Editing an antibody Fv against the IsdH NEAT domain

The target is the NEAT domain of iron-regulated surface determinant protein H (IsdH) from Staphylococcus aureus.

Target sequence: TADNWRPIDFQMKNDKGERQFYHYASTVEPATVIFTKTGPIIELGLKTASTWKKFEVYEGDKKLPVELVSYDSDKDYAYIRFPVSNGTREVKIVSSIEYGENIHEDYDYTLMVFAQPITNNPDDYVD

Starting heavy and light chains, each numbered sequentially: VH: EVQLVESGGGLVQPGGSLRLSCAASGFDIGLYNMNWVRQAPGKGLEWVSWISGIDGSAYYADSVKGRFTISRDNAKNSLSLQMNSLRDEDTAVYYCARMPIFWVLDSDDVWGQGTTVTVSS VL: DIQMTQSPSSVSASVGDRVTITCRASQGIHRFLAWYQQKPGKAPKFLIYAADYLASGVPSRFSGSGSGTDFTLTISSLQPEDFATYYCLQALSSPWTFGGGTKVEIK

Folding the sequences together gives this model.
């Protein structure tokens, strides 16, 4: 068991509460919560990374910083991080993809709903 | 209006120190990775350093590692570059910049006007 | 470190000409390549990201292509305002590295 991180399951839902469907790109499951002195940080993998044009994360109305931390070139996965508040159950995603010259999809509202409230204590998570 | 303004450039002797500042307005510096990029007279662009918007982790070009320190003050909405042990080859115009690192998300790049550092004996 | 080799170092061209600039990465960078334009005495300006997507407000005469190690910036019909120096930038891994630049000059 890692001392400073845990896996975290999640579901992506649209503005109607339905599972969000991505035609050309999706996310790696599970995500990772990282425990730091400044609070919990979520690390998320984006599949087919070259197709993503936008990936913004909000906690309520507050836009969160997003950072690219690594890229797996064999799989075309980009791993990003964003901080969340202690106790957060969900964040809002605003994203878009573009594939080739003619495919453009906007996802103006998606909820990333965590399987449990996010805390900064590894003991709150089941291994 | 989104704006970055550098200051603190000047003439310094080799081995000396200088601190550059960058004041941001129109956006929250803490939401973005921030960069320093330099350009020596008549030469191309060289990335110098960036600082993470998430946790303040800092990254440096090999040519400045160990000598330069990037930092930010979110309360003042400002970015700094402390330059120590300066060398002739550090002579350049220094830009602070908000640069997309992977894709154009929701913003254009933002650059300051640059501040000139001259290292000369 | 990933080195970016940019060619040519300069191009002399007339208004209306097609101009092609290339960058080669020393190792694969997939699509983590940007193009910047810089006019004398000014800060650089972002033109193209992810190898071939135009930044907001960039005229359609600019285009990018490539993936992996070989990348191209094309200006389909050169205009007076396009005389500038162009740089590629790899943004896959730190340290980020610029190409040496290509100066596009009026013939």
């Amino acid at each position: 068991t890692a001392d400073n991180w845990r896996p975290i399951d999640f579901q992506m839902k649209n503005d109607k509460g339905e599972r969000q469907f991505y035609h050309y790109a999706s996310t790696v499951e599970p995500a990772t919560v990282i425990f730091t002195k400044t609070g919990p940080i979520i690390e998320l993998g984006l599949k087919t990374a070259s197709t993503w044009k936008k990936f913004e994360v909000y906690e309520g109305d507050k836009k969160l910083p997003v950072e690219l931390v690594s890229y797996d070139s064999d799989k075309d996965y980009a791993y990003i991080r964003f901080p969340v508040s202690n106790g957060t159950r969900e964040v809002k995603i605003v994203s878009s993809i573009e594939y080739g010259e003619n495919i453009h999809e906007d996802y103006d509202y998606t909820l990333m709903v965590f399987a449990q409230p996010i805390t900064n204590n590894p003991d709150d998570y089941v291994d | 209006e989104v704006q970055l303004v550098e200051s603190g450039g000047g003439l310094v002797q080799p081995g000396g120190s200088l601190r550059l500042s960058c004041a941001a307005s129109g956006f929250d510096i803490g939401l973005y990775n921030m960069n320093w990029v330099r350009q020596a007279p008549g030469k191309g662009l060289e990335w110098v350093s960036w600082i993470s918007g998430i946790d303040g982790s800092a990254y440096y070009a090999d040519s400045v590692k160990g000598r330069f320190t990037i930092s930010r003050d979110n309360a003042k909405n400002s970015l700094s570059l402390q330059m120590n042990s300066l060398r002739d080859e550090d002579t350049a115009v220094y830009y602070c910049a908000r640069m997309p690192i992977f894709w154009v998300l929701d913003s254009d790049d933002v650059w300051g006007q640059g501040t000139t550092v001259t290292v000369s004996s | 470190d990933i080195q970016m080799t940019q060619s040519p170092s300069s191009v002399s061209a007339s208004v209306g000409d097609r101009v092609t600039i290339t960058c080669r990465a020393s190792q694969g960078i997939h699509r983590f390549l940007a193009w910047y334009q810089q006019k004398p005495g000014k800060a650089p300006k972002f033109l193209i990201y992810a190898a071939d997507y135009l930044a907001s407000g960039v005229p359609s005469r600019f285009s990018g292509s490539g993936s992996g190690t070989d990348f191209t910036l094309t200006i389909s019909s050169l205009q007076p305002e396009d005389f500038a120096t162009y740089y590629c930038l790899q943004a896959l891994s730190s340290p980020w590295t610029f190409g040496g630049g290509t100066k596009v000059e009026i013939k």

All structures and binding changes described here are computed predictions, not laboratory measurements.

Design 1. The edits are light F32->V and light Y53->W. Light F32 rests on target Y71, and light Y53 on target K53 and E98. Predicted affinity turns out lower than for the starting sequence, which remains the working design. No reliable pose emerges, so the contacts cannot show whether shrinking one aromatic residue or enlarging the other is responsible.

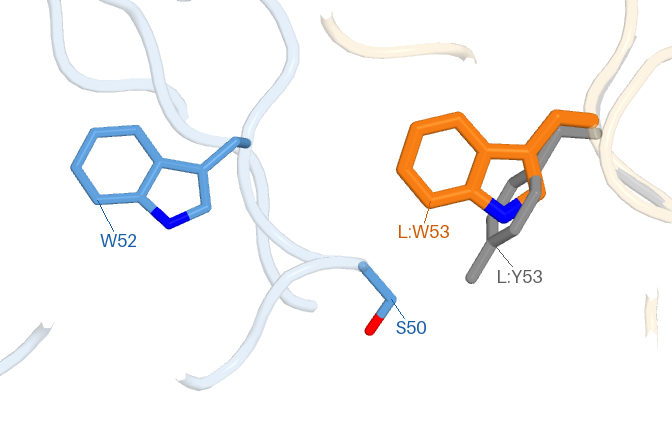
Light Y53->W near target S50 and W52, with the old binder laid onto the new pose, the old side chain gray, the new one orange and target residues blue. The close-ups each come from a single predicted structure, whose polar contacts are dashed; the text counts only contacts that most of the models share.

Design 2. Light H30->W replaces a histidine that lies against target Y71 and hydrogen bonds to it. Modelled binding strength seems level with the working design, and the edit is dropped. The tryptophan covers target A49, S50 and Y71, and the pose shifts. Broader packing may offset the missing hydrogen bond.

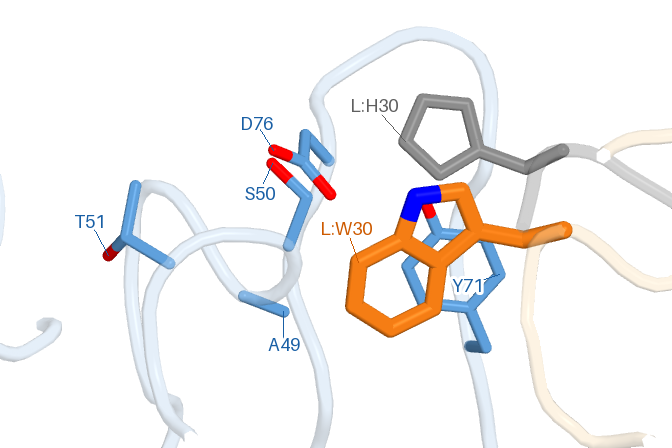
Light H30->W with target A49, S50 and Y71.

Design 3. Consider heavy I54->V with heavy V104->I. Heavy I54 sits on target P65, V66, E67, R81 and P83, while heavy V104 only grazes target K53. Predicted affinity is raised, and this becomes the working design. Heavy V54 keeps most of its patch, trading target V66 for I41, and heavy I104 reaches lightly toward target K53, K54, F55 and I80. A better hydrophobic fit is plausible, though this comparison cannot separate the edits.

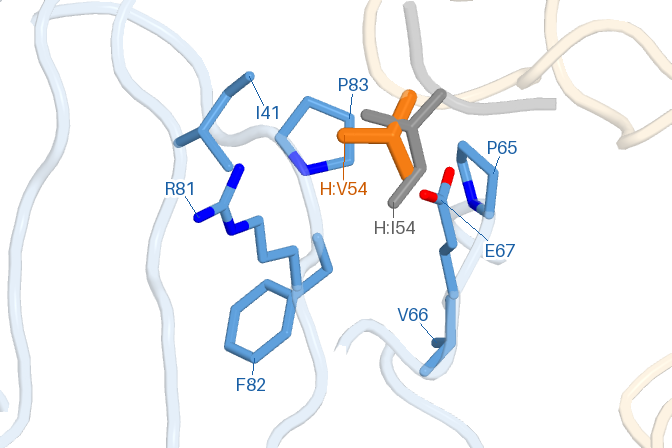
Heavy I54->V with target I41, P65, E67, R81 and P83.

Design 4. Heavy L31->E and light H30->D put acids in place of residues touching target P65 and target Y71 and S73, respectively. The mutant is expected to bind less avidly than the working design and is discarded. Heavy E31 moves to target K62 and K63 without forming a salt bridge, while light D30 touches target Y71 and hydrogen bonds to S73. These contacts may not repay the cost of stripping water from two carboxylates.

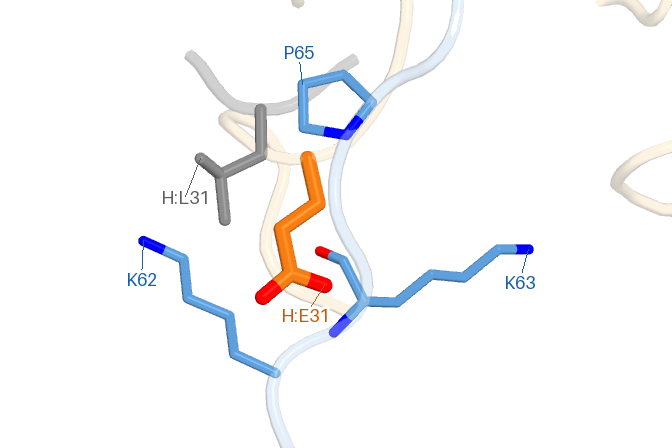
Heavy L31->E with target K62, K63 and P65.

Design 5. Heavy I101->L moves the branch point of a side chain that brushes target L68. In the prediction, this looks like a probable step backward, so isoleucine stays. The leucine meets target V66 and E67, and hydrogen bonds to the target backbone appear elsewhere. These gains do not explain the result.

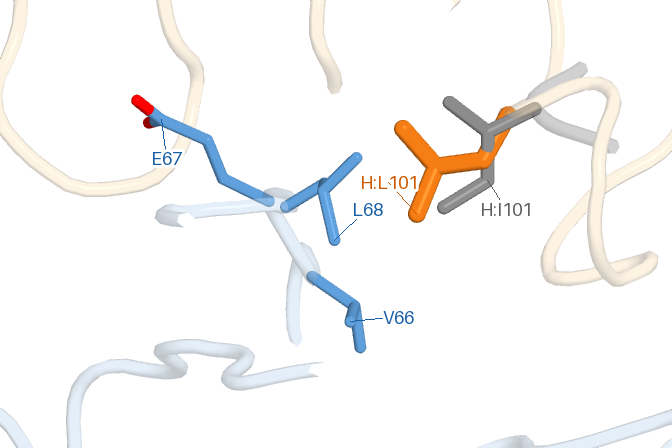
Heavy I101->L with target V66, E67 and L68.

Design 6. Heavy S52->M comes with heavy D55->H. The serine hydrogen bonds to target E67, and the aspartate skims target T38 and I41. With these edits, the predicted hold on the target loosens greatly, and both are rejected. The complex has no dependable pose. Replacing a small hydrogen bond donor with a long nonpolar chain may be costly, but the histidine could also be responsible.

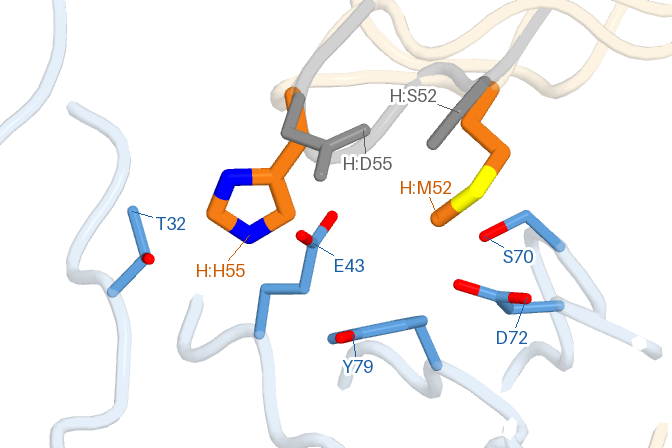
Heavy S52->M and D55->H near target T32, E43, S70, D72 and Y79, with the old binder laid onto the new pose.

Design 7. Light A50->D and light A91->Y enlarge two alanines that have no lasting target contact. Computed affinity turns out essentially unchanged, and the working design stands. Neither new residue engages the target steadily, which probably explains why the added charge and bulk matter little.

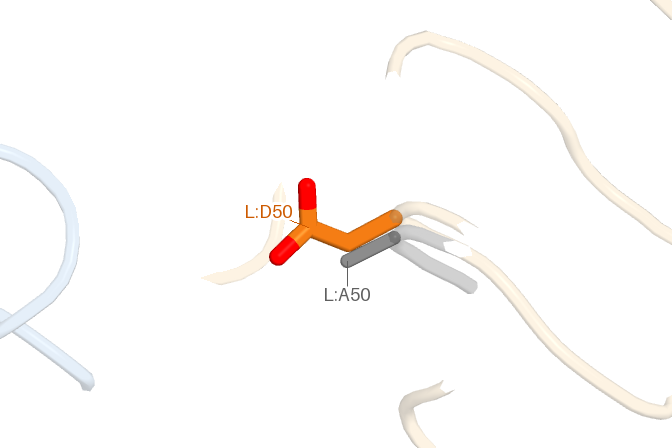
Light A50->D, with the old binder laid onto the new pose and no target residue near enough to draw.

Design 8. Heavy L31->T alters a contact with target P65, and heavy D106->Y alters faint contacts with target E56 and K63. Predicted binding is probably weaker than for the working design, so neither is kept. The threonine lies against target K63, the tyrosine just reaches target K53, and heavy V54 loses target P83. Poorer packing on the two prolines could be the cause.

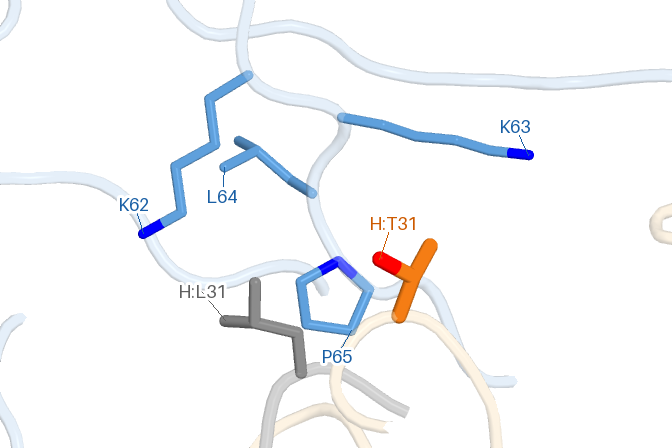
Heavy L31->T with target K62, K63, L64 and P65.

Design 9. Consider heavy W50->K with heavy L105->K. The tryptophan lightly touches target E67, and the leucine has no consistent partner. Relative to the working design, modelled affinity is lowered, and the pair is dropped. Heavy K50 makes no stable contact, whereas heavy K105 gains packing and a backbone hydrogen bond with target K53, plus a salt bridge to target E98. Losing hydrophobic support for the binding loops may outweigh these gains.

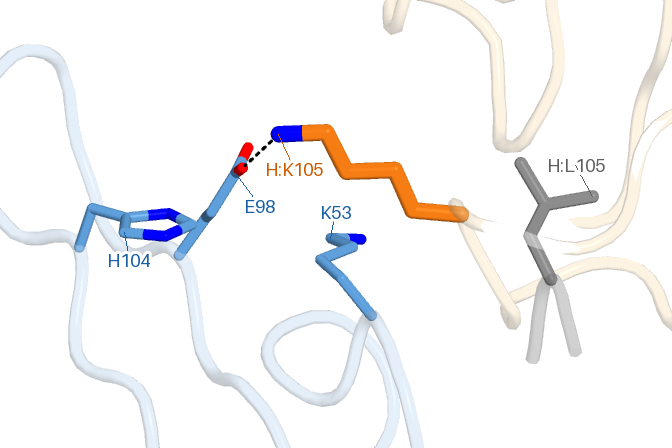
Heavy L105->K near target K53, E98 and H104, with the old binder laid onto the new pose.

Design 10. Heavy W103->Y exchanges an aromatic residue that only brushes target W52 and K53. The mutant is expected to bind much as the working design does and is not adopted. The tyrosine rests on target S50 and W52 and hydrogen bonds to the S50 backbone, apparently a fair substitute for the larger ring.

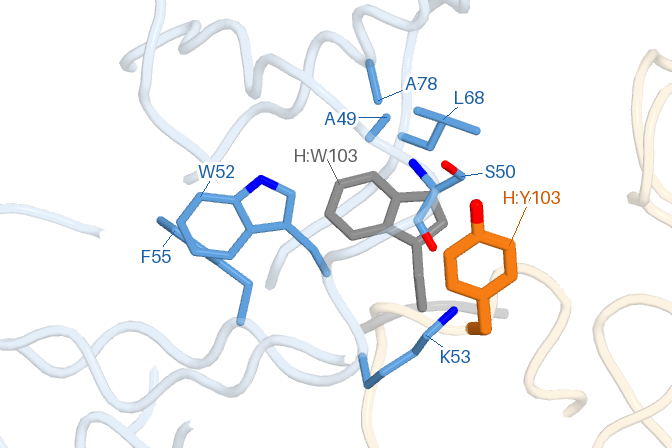
Heavy W103->Y with target S50, W52 and K53.

Design 11. Heavy W103->N puts a small amide at the same loose contact with target W52 and K53. The predicted effect on binding looks like a wash, so tryptophan stays. The asparagine hydrogen bonds to the backbone of target W52 and leans on K53, suggesting that a ring is dispensable here.

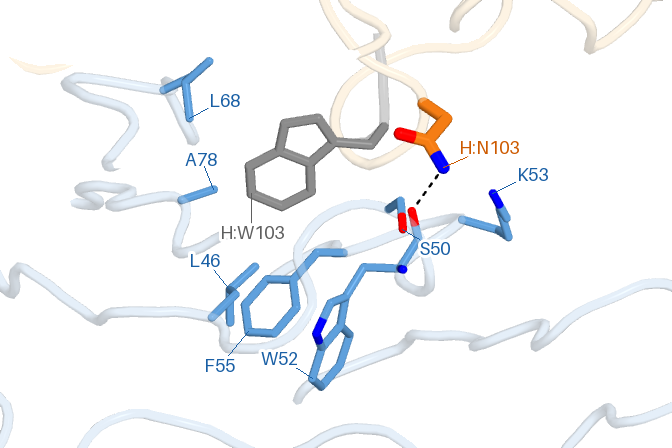
Heavy W103->N with target S50, W52 and K53.

Design 12. Heavy W103->E brings a negative charge to where tryptophan grazes target W52 and K53. The modelled hold on the target loosens sharply, and the edit is rejected. The pose shifts, with glutamate lying against target K54 and F55 and pairing backbones with K54. Since neutral asparagine is tolerated, the likely problem is a partly buried charge, despite the nearby lysines.

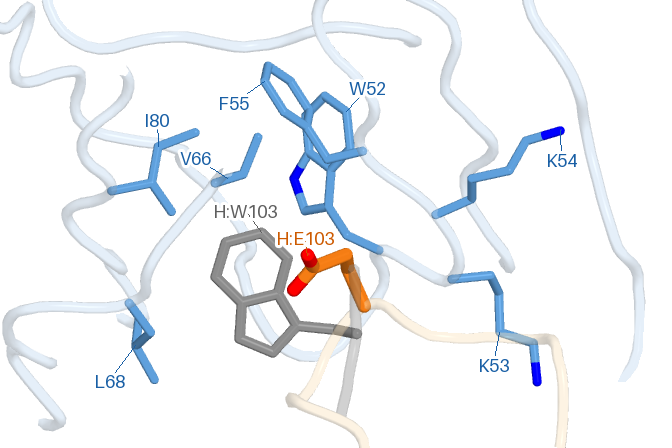
Heavy W103->E with target K53, K54, F55 and L68.

Design 13. Light R31->W removes a positive charge close to target K53. Predicted affinity turns out about the same, and the arginine is retained. The tryptophan spreads over target A49, S50 and Y71, but heavy L31 loses target P65 and light H30 loses target S73. Those losses may cancel the new packing and any relief of repulsion.

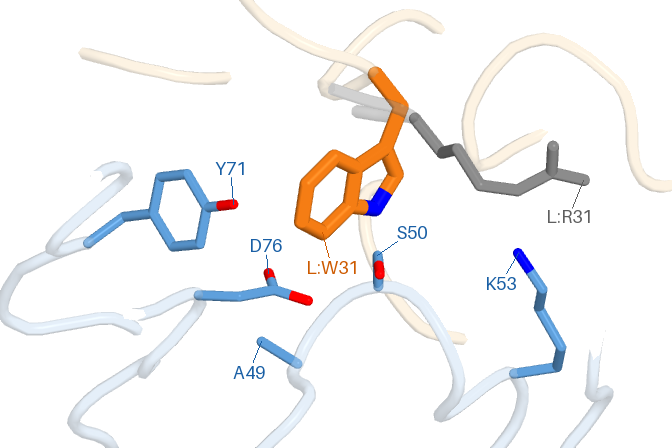
Light R31->W with target A49, S50, K53 and Y71.

Design 14. Heavy W103->L substitutes an aliphatic chain for the ring skimming target W52 and K53. Computed binding strength seems level with the working design, which is left as it is. The leucine touches target S50 and forms a backbone hydrogen bond with K53. Backbone bonding may be why quite different neutral residues serve here.

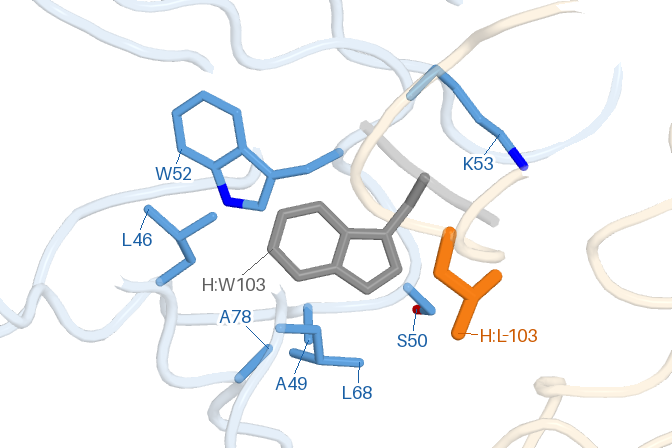
Heavy W103->L with target S50, W52 and K53.

Design 15. Consider light F32->L, at a ring that presses on target L68 and Y71. Predicted affinity is raised, and the edit joins the working design. The leucine keeps only target Y71, and heavy V54 loses target R81, so the contacts do not account for the gain. Perhaps the smaller side chain eases crowding.

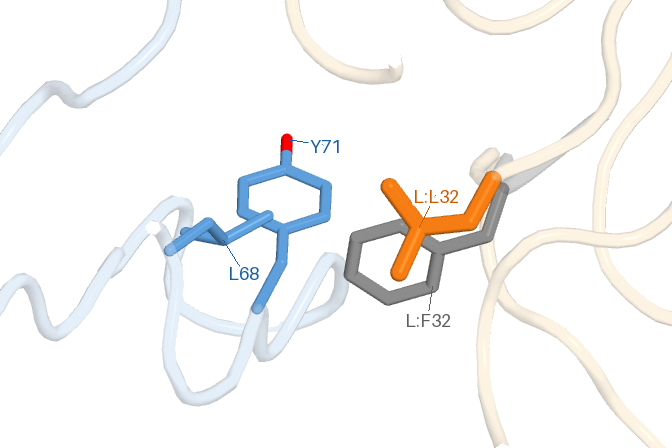
Light F32->L near target L68 and Y71, with the old binder laid onto the new pose.

Design 16. Heavy G53->A adds a methyl group where glycine scarcely reaches target P65. The mutant is expected to bind slightly more avidly than the working design and is carried forward. The alanine settles against target P65, and heavy V54 regains target R81. The methyl probably fills a small gap beside the proline ring.

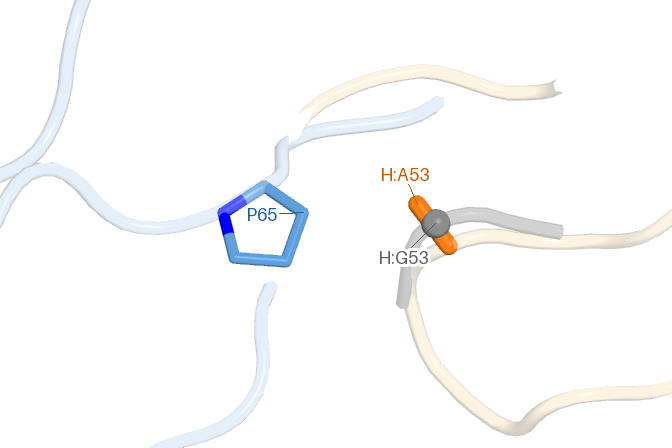
Heavy G53->A with target P65.

Design 17. Heavy M99->L is paired with light H30->N. The methionine has no persistent target contact, while the histidine now touches and hydrogen bonds to target S73. In predicted binding this looks like an improvement, and both edits enter the working design. Light N30 hydrogen bonds to the backbone of target Y71, and heavy L99 still lacks a steady partner. The new bond may help, or the leucine may shape its loop from within; their effects are not separated.

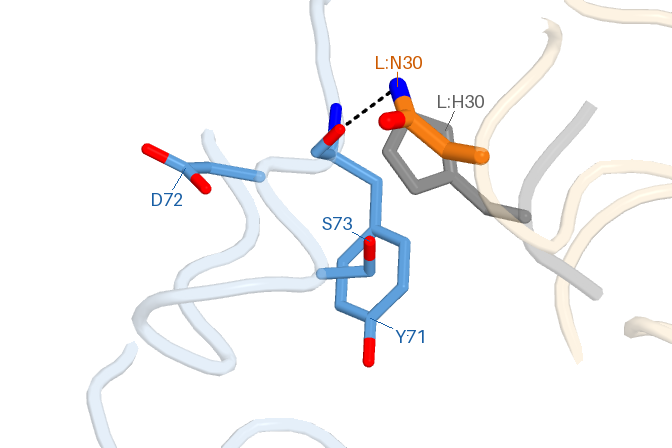
Light H30->N with target Y71, D72 and S73.

Design 18. The edits are heavy I104->M and heavy D108->E. The isoleucine rests on target W52 and K53 and pairs backbones with F55, while the aspartate has no regular contact. The predicted hold on the target is about unchanged, and neither edit is kept. Methionine preserves the backbone bond and touches target L46, W52, K54 and F55, and glutamate remains unengaged. Heavy D55 gains a salt bridge to target R81, but heavy W103 loses target A49, so the changes may balance.

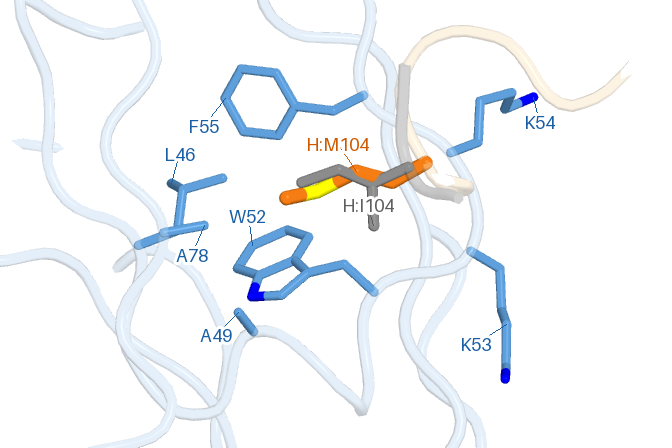
Heavy I104->M with target L46, W52, K54 and F55.

Design 19. Heavy V54->I restores the starting residue where valine contacts target I41, P65, V66, E67, R81, F82 and P83. Modelled affinity turns out much the same, so valine stays. Isoleucine covers most of that patch, although heavy A53 loses target P65. Either residue seems to fit, hinting that heavy V104->I mattered more in design 3, though the surroundings have since changed.

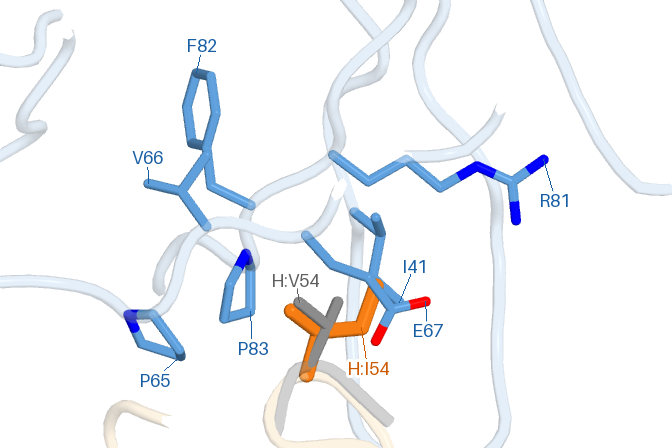
Heavy V54->I with target I41, P65, E67, R81 and P83.

The best overall is design 17, which has a confidently modelled interface and is predicted to bind far better than the start. It carries heavy G53->A, I54->V, M99->L and V104->I, with light H30->N and F32->L.

Final sequence: VH: EVQLVESGGGLVQPGGSLRLSCAASGFDIGLYNMNWVRQAPGKGLEWVSWISAVDGSAYYADSVKGRFTISRDNAKNSLSLQMNSLRDEDTAVYYCARLPIFWILDSDDVWGQGTTVTVSS VL: DIQMTQSPSSVSASVGDRVTITCRASQGINRLLAWYQQKPGKAPKFLIYAADYLASGVPSRFSGSGSGTDFTLTISSLQPEDFATYYCLQALSSPWTFGGGTKVEIK

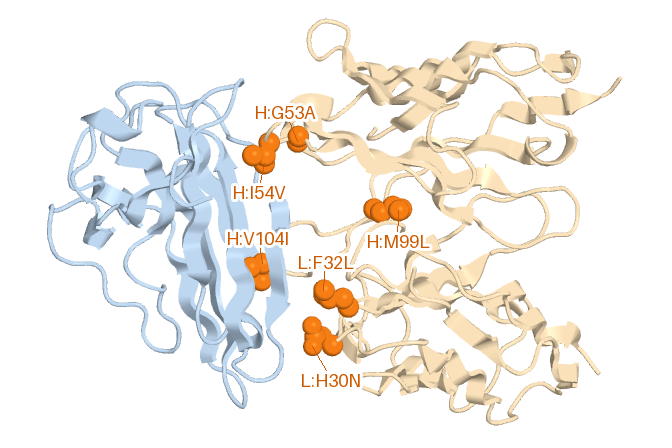
The final complex, with the target pale blue, the binder pale orange and side chains that differ from the start as orange spheres.

Against this target, the predictions favor compact nonpolar packing supported by neutral hydrogen bonding groups. The patch around target P65 and P83 suits leucine at heavy 31, alanine at heavy 53 and valine or isoleucine at heavy 54. Beside it, the small polar heavy N33 and S52 hydrogen bond to target E67.

The third heavy-chain loop covers the neighboring surface. Heavy F102 lies on target L68, Y71 and A78, and heavy L105 on target V66 to L68 and I80. Heavy 104 suits isoleucine or methionine, with a backbone bond to target F55, while heavy 103 accepts every neutral residue tried. At target Y71, the favored combination is leucine at light 32 and asparagine at light 30, the latter tested only alongside heavy L99. Light Y53 adds a hydrogen bond to target K53.

The predictions most clearly disfavor glutamate at heavy 103, and probably leucine at heavy 101. Paired edits also caution against bulkier residues at heavy 52 and 55, lysines at heavy 50 and 105, acids at heavy 31 and light 30, and light V32 with light W53. Extra contacts, even a salt bridge, do not by themselves bring stronger predicted binding.